The target is the oxygen-regulated invasion protein from Gammaproteobacteria.

Target sequence: MRAHDQHMMSILYAPAGYAHMSHLPQALASGEIDCPKLRNLWFLRQGKLSHLPPAWQSDNETLLQMLSCWHLIPETAHLIGGYLMRSHLLKRAALLMSDPRLLAFISLPMPHRIALDPGDQNSMATTSCGLAFILSQFPGLPQALRQRLLLSFPAGMSIEPLPAGKTLNHINLLRMALTYAKHYY

Starting nanobody, numbered sequentially along the chain: QVQLVESGGRLVQTGGSLRLSCAASGDVPRTVLSGWFRQAPGKEREFVAAIRVSDGSTYYADSVAGRFTISRDNAKNTVALQMNSLKPEDTAIYYCAAIVRQEGGLAKRYWGQGTQVTVSS

All structures and outcomes here are computed predictions, untested by experiment.

## Mutant 1: position 59

The substitution is tyrosine 59 to aspartate, in the binder's CDR2, and predicted binding improves. Tyr59 rests against target Lys91 and Ala93, whereas Asp59 hydrogen-bonds to the backbone of Ala93 and Ala94. A short carboxylate probably suits the exposed backbone at the start of this helix. This mutant becomes the template, the best design so far, on which further substitutions are made.

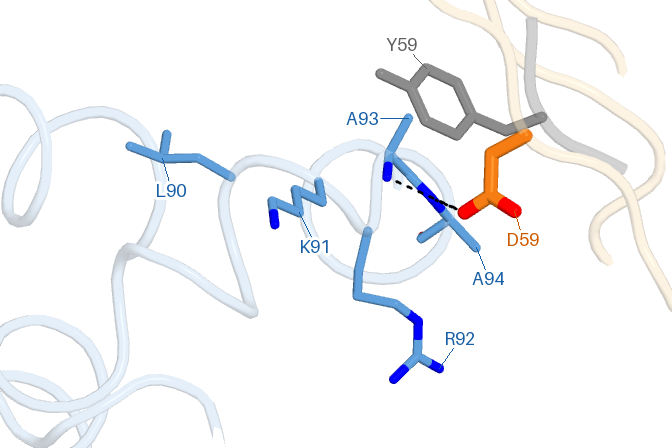
Tyrosine 59 (gray) to aspartate (orange), with target Leu90 through Ala94 in blue. Here and below, any dashes link polar atoms that lie close in one sampled model; the text counts only contacts that most of the models share.

## Mutant 2: positions 34, 50, 108

Applied together, serine 34 to proline, alanine 50 to leucine and lysine 108 to serine are predicted to be highly detrimental to binding. No reliable complex emerges. In the template, Ala50 sits against target Ala93 and Met97, while the other two residues only graze the target. Leucine may crowd that space, or proline may distort CDR1.

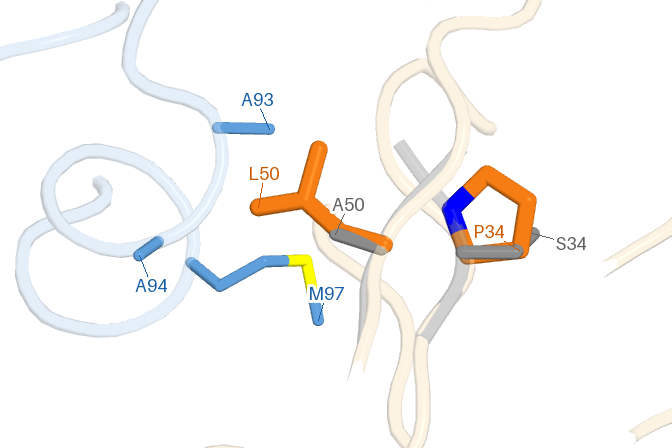
Alanine 50 to leucine and serine 34 to proline, overlaid on the template's pose near target Ala93, Ala94 and Met97.

## Mutant 3: positions 52, 105, 107

Arginine 52 to tryptophan, glycine 105 to arginine and alanine 107 to methionine render the binder stickier in the prediction. Trp52 keeps the hydrogen bond to the backbone of target Leu90 and adds packing on Leu90, Leu96 and Leu103. In CDR3, Arg105 reaches target Leu108 and Pro109, and Met107 extends beyond Pro100 to Leu103 and Ala104, with a backbone hydrogen bond to Tyr184.

Covering more nonpolar surface plausibly explains the gain, though no single substitution can be credited. All three enter the template.

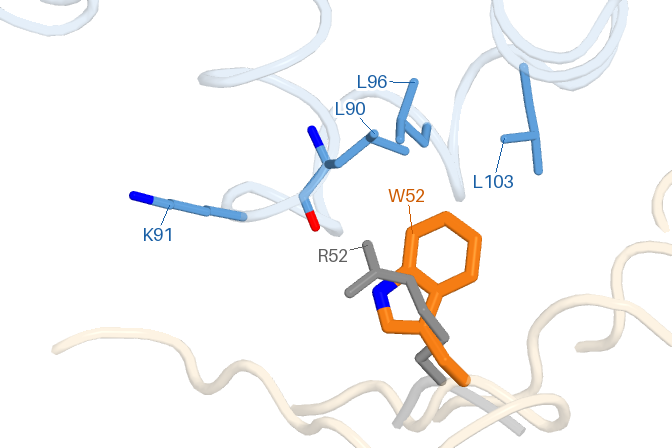
Arginine 52 to tryptophan, with target Leu90, Lys91, Leu96 and Leu103.

## Mutant 4: positions 34, 99, 106

For serine 34 to tyrosine, isoleucine 99 to tryptophan and leucine 106 to lysine, the predicted consequence for complex formation is a large loss. The binder has no dependable placement. The template's Ile99 nestles among target Met97, Pro100 and Leu103, where tryptophan may be too bulky, but the other substitutions could contribute.

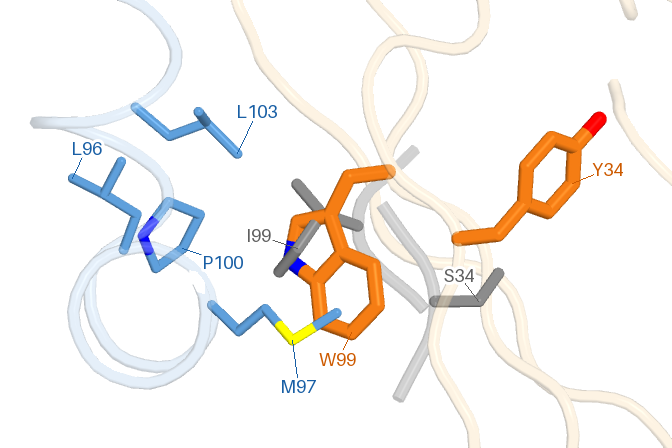
Isoleucine 99 to tryptophan and serine 34 to tyrosine, with target Leu96, Met97, Pro100 and Leu103.

## Mutant 5: position 109

Here the substitution is arginine 109 to leucine, and predicted binding worsens sharply. Arg109, in CDR3, hydrogen-bonds to the backbone of target Met97. Leucine's side chain cannot donate such a bond, and the complex becomes uncertain, suggesting that this arginine is an anchor.

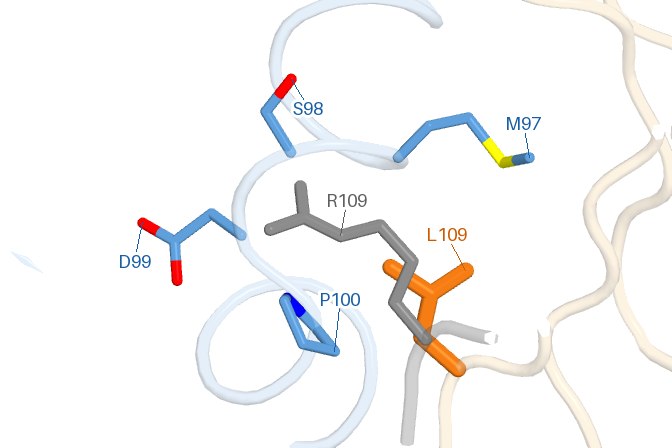
Arginine 109 to leucine, with target Met97 through Pro100.

## Mutant 6: position 106

Applied to the template, leucine 106 to arginine is predicted to be about neutral for binding. Leu106 lies against target Tyr180, His183 and Tyr184. Arginine keeps only Tyr184, and the binder's Trp52 loses its hydrogen bond. The wider packing of Leu106 appears dispensable. The template stays.

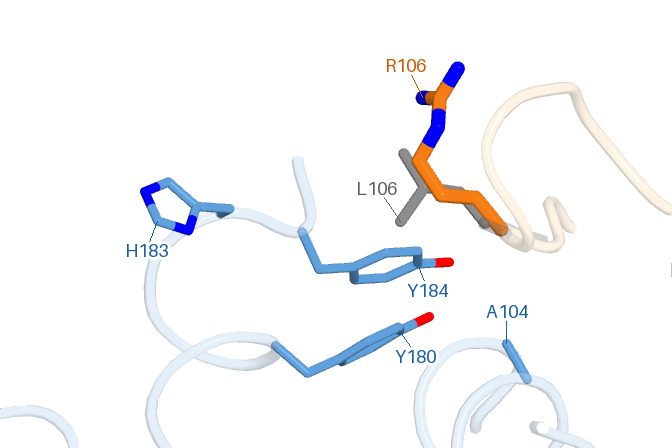
Leucine 106 to arginine, with target Tyr180, His183 and Tyr184.

## Mutant 7: positions 52, 59, 106

Tryptophan 52 to tyrosine, aspartate 59 to tyrosine and leucine 106 to arginine leave the binder less sticky, as modelled. Tyr52 retains packing on target Leu90 but loses the hydrogen bond and the reach to Leu96 and Leu103. Tyr59 gives up the bond to the backbone of target Ala93. Since Arg106 is tolerated alone, the CDR2 substitutions are the likelier cause.

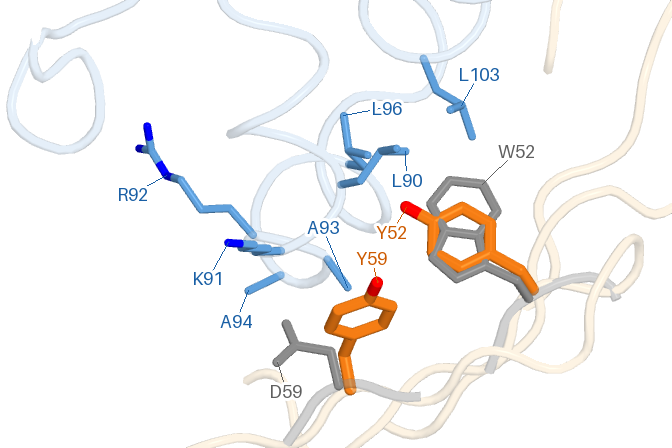
Aspartate 59 and tryptophan 52, each to tyrosine, with target Leu90 through Ala94, Leu96 and Leu103.

## Mutant 8: positions 98, 105, 106

Alanine 98 to aspartate, arginine 105 to lysine and leucine 106 to tyrosine make little difference to predicted complex formation. Binder position 98 makes no lasting contact either way. Lys105 loses target Pro109 but keeps Leu108 and the backbone hydrogen bond to Tyr180, while Tyr106 merely brushes the surface. This part of CDR3 seems forgiving. The template is unchanged.

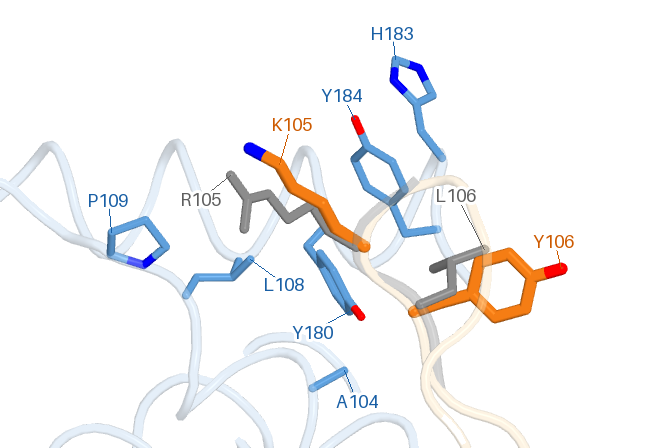
Arginine 105 to lysine and leucine 106 to tyrosine, with target Leu108, Pro109, Tyr180 and Tyr184.

## Mutant 9: position 99

With isoleucine 99 to phenylalanine, predicted binding worsens greatly. The snug fit against target Met97, Pro100 and Leu103 gives way to no credible pose. Both side chains are hydrophobic, so shape probably matters: a flat ring may not fit where a compact, branched residue does.

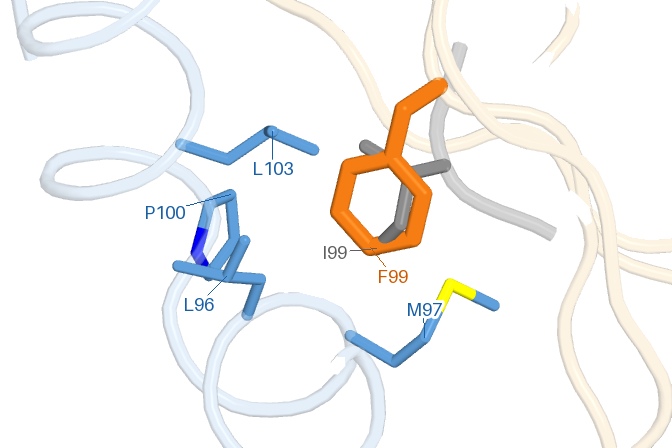
Isoleucine 99 to phenylalanine, with target Leu96, Met97, Pro100 and Leu103.

## Mutant 10: position 97

Alanine 97 to lysine, at the base of the binder's CDR3, is predicted to be detrimental to binding. Alanine hardly meets target Met97, whereas lysine packs on it and hydrogen-bonds to its backbone. However, the binder's Arg109 loses its own bond there, and Phe47 and Arg105 lose some packing. The new contact apparently costs more than it supplies.

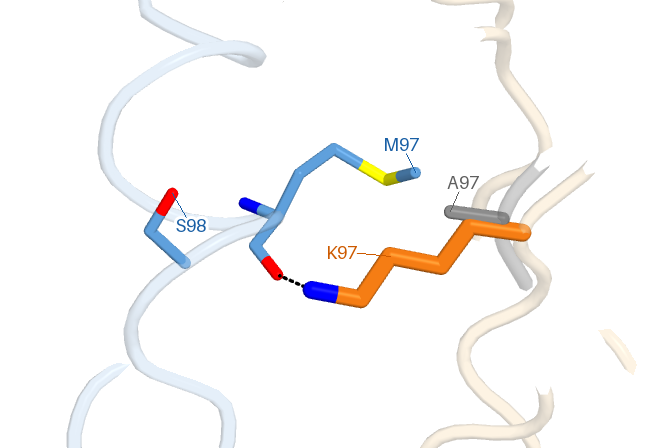
Alanine 97 to lysine, with target Met97 and Ser98.

## Mutant 11: positions 34, 35, 107

Serine 34 to valine, glycine 35 to phenylalanine and methionine 107 to tyrosine render the binder far less sticky in the prediction. It adopts a different pose, with Phe35 on target Ile33 and Leu38, and Tyr107 on Pro25 and Trp42. Gly35 formerly lay beside target Met97, so a ring there may obstruct the original fit, though this is not isolated.

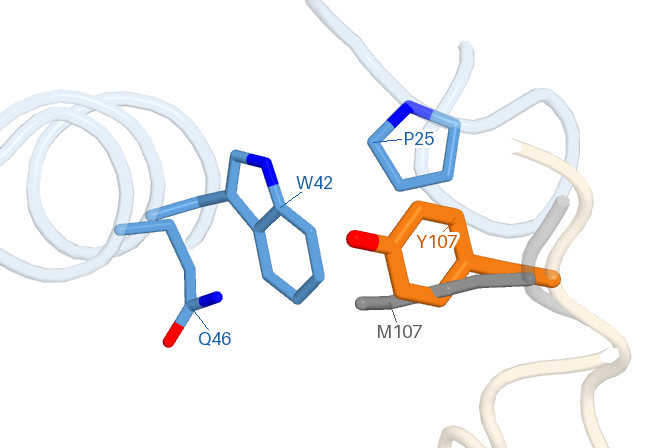
Methionine 107 to tyrosine, with the old binder overlaid on the new pose near target Pro25, Trp42 and Gln46.

## Mutant 12: positions 33, 103, 104

For leucine 33 to alanine, glutamate 103 to threonine and glycine 104 to methionine, the predicted consequence for complex formation is a gain. In CDR1, Ala33 surrenders most of leucine's packing on target Leu96 and Met97. Position 103 remains without steady contact, and Met104 takes over target Pro109 from Arg105.

Elsewhere, the binder's Trp52 gains target Ala93, and Asp59 forms a salt bridge with target Arg92. The binder may be settling into a better fit, although the responsible substitution is unknown. This mutant becomes the template.

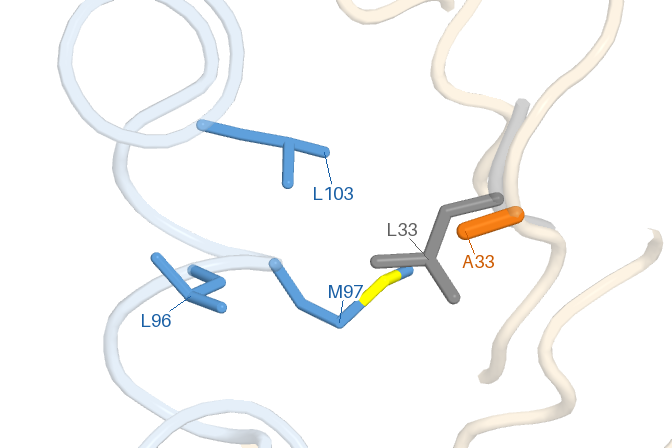
Leucine 33 to alanine, with target Leu96, Met97 and Leu103.

## Mutant 13: positions 59, 101, 109

The substitutions are aspartate 59 to asparagine, arginine 101 to isoleucine and arginine 109 to leucine, and predicted binding worsens severely. No trustworthy pose remains. Asparagine lacks the charge to pair with target Arg92, but Leu109 is already damaging alone, so little can be concluded about its companions.

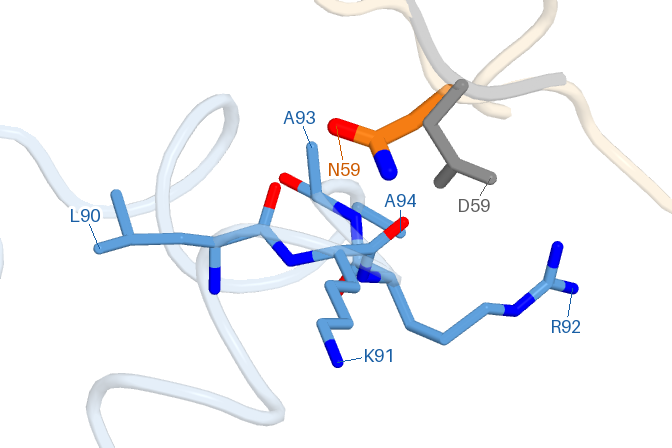
Aspartate 59 to asparagine, overlaid on the template's pose near target Leu90 through Ala94.

## Mutant 14: positions 52, 55, 59

Applied together, tryptophan 52 to tyrosine, aspartate 55 to threonine and aspartate 59 to tyrosine are predicted to be strongly detrimental to binding. Tyr52 only skims the target surface that tryptophan covered, and position 55 has no steady contact before or after. Tyr59 loses the salt bridge and backbone bond, and the framework's Tyr60 and Asp62 also release target Arg92. Both nonpolar and polar support appear weakened.

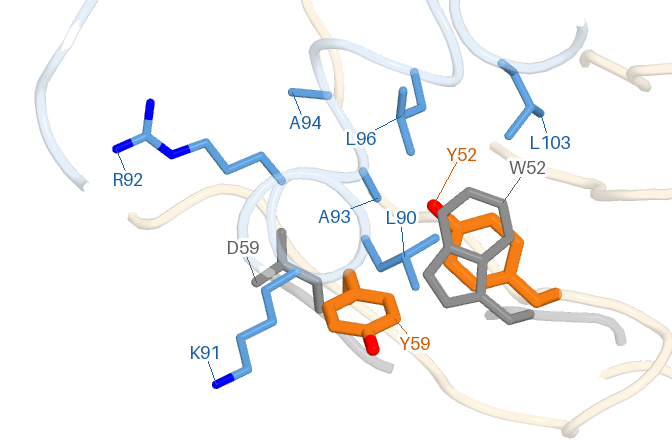
Aspartate 59 and tryptophan 52, each to tyrosine, with target Leu90, Arg92, Ala93, Leu96 and Leu103.

## Mutant 15: positions 35, 99, 108

Glycine 35 to serine, isoleucine 99 to lysine and lysine 108 to aspartate make the modelled binder much less sticky. Its placement becomes uncertain. Positions 35 and 108 make only glancing contact in the template, whereas Ile99 lies on target Met97 and Leu103. Burying a charge there is a plausible, unproven cause.

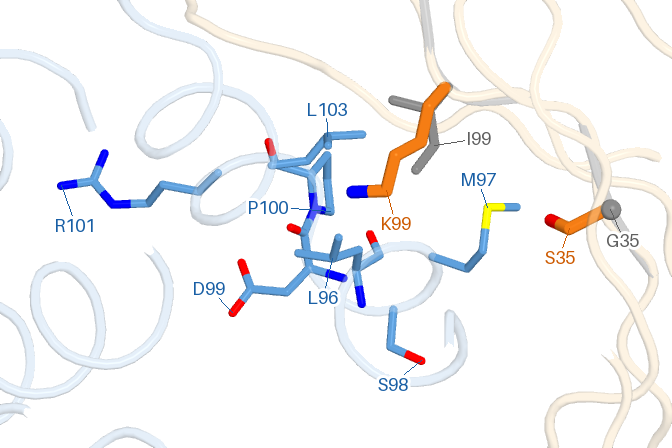
Isoleucine 99 to lysine and glycine 35 to serine, overlaid on the template's pose near target Met97, Pro100 and Leu103.

## Mutant 16: position 59

Aspartate 59 to tyrosine, on its own, brings a predicted loss in complex formation. The ring packs on target Leu90, Lys91 and Ala93 but loses the Arg92 salt bridge and the Ala93 backbone bond. The binder's Trp52 and Tyr60 lose hydrogen bonds too. The drop is smaller than in mutant 14, suggesting that position 52 or 55 also matters there.

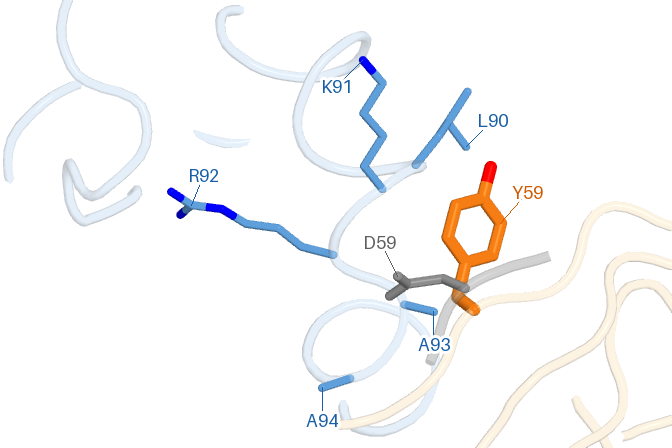
Aspartate 59 to tyrosine, with target Leu90 through Ala94.

## Mutant 17: position 34

With serine 34 to tryptophan, predicted binding roughly holds. Both residues just graze target Met97. This tolerance suggests that bulk at position 34 does not by itself explain mutants 4 and 11. The template stays.

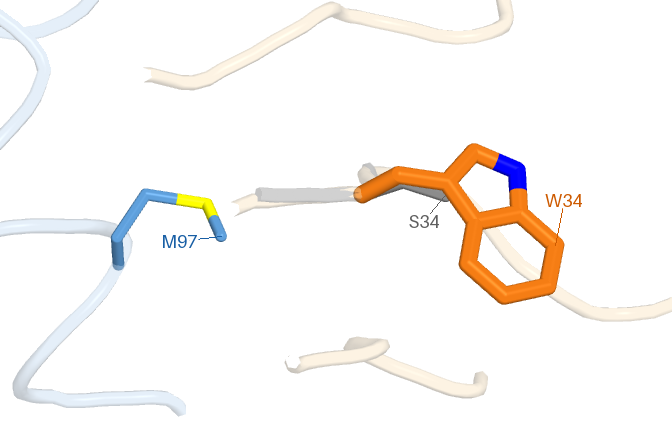
Serine 34 to tryptophan, with target Met97.

## What the target favors

The best design is mutant 12, which has a confidently modelled interface and is predicted to bind far better than the starting nanobody. It carries Ala33, Trp52, Asp59, Thr103, Met104, Arg105 and Met107.

Its sequence: QVQLVESGGRLVQTGGSLRLSCAASGDVPRTVASGWFRQAPGKEREFVAAIWVSDGSTDYADSVAGRFTISRDNAKNTVALQMNSLKPEDTAIYYCAAIVRQTMRLMKRYWGQGTQVTVSS

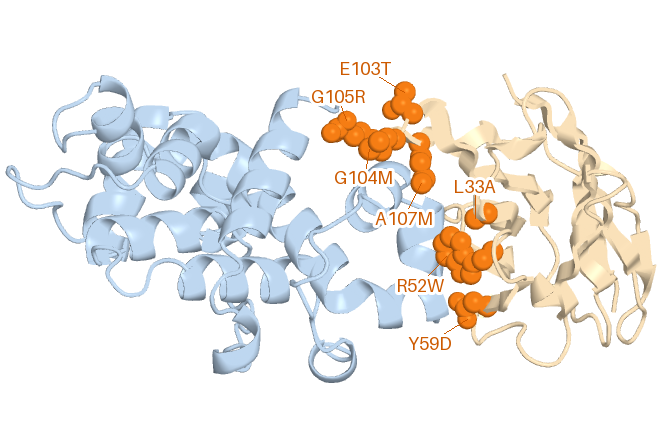
The final complex, with the target pale blue, the binder pale orange and the substituted side chains as orange spheres.

The predictions favor close hydrophobic coverage of the target surface from Leu90 to Pro109. The binder's Phe37, Phe47, Ala50 and compact Ile99 surround target Met97. A broad ring at 52 spans target Leu90, Leu96 and Leu103, and flexible methionines at 104 and 107 extend the coverage, although these three are never tested singly.

They also favor polar anchors: a short acid at 59 for target Arg92 and the Ala93 backbone, supported by Tyr60 and Asp62, and arginine at 109 for the backbone of target Met97 and Ser98. Binder positions 34, 105 and 106 allow some variety.

The predictions argue against an aromatic ring, and probably a charge, at 99, along with leucine at 109, tyrosine at 59 and a lysine at 97 that displaces established contacts.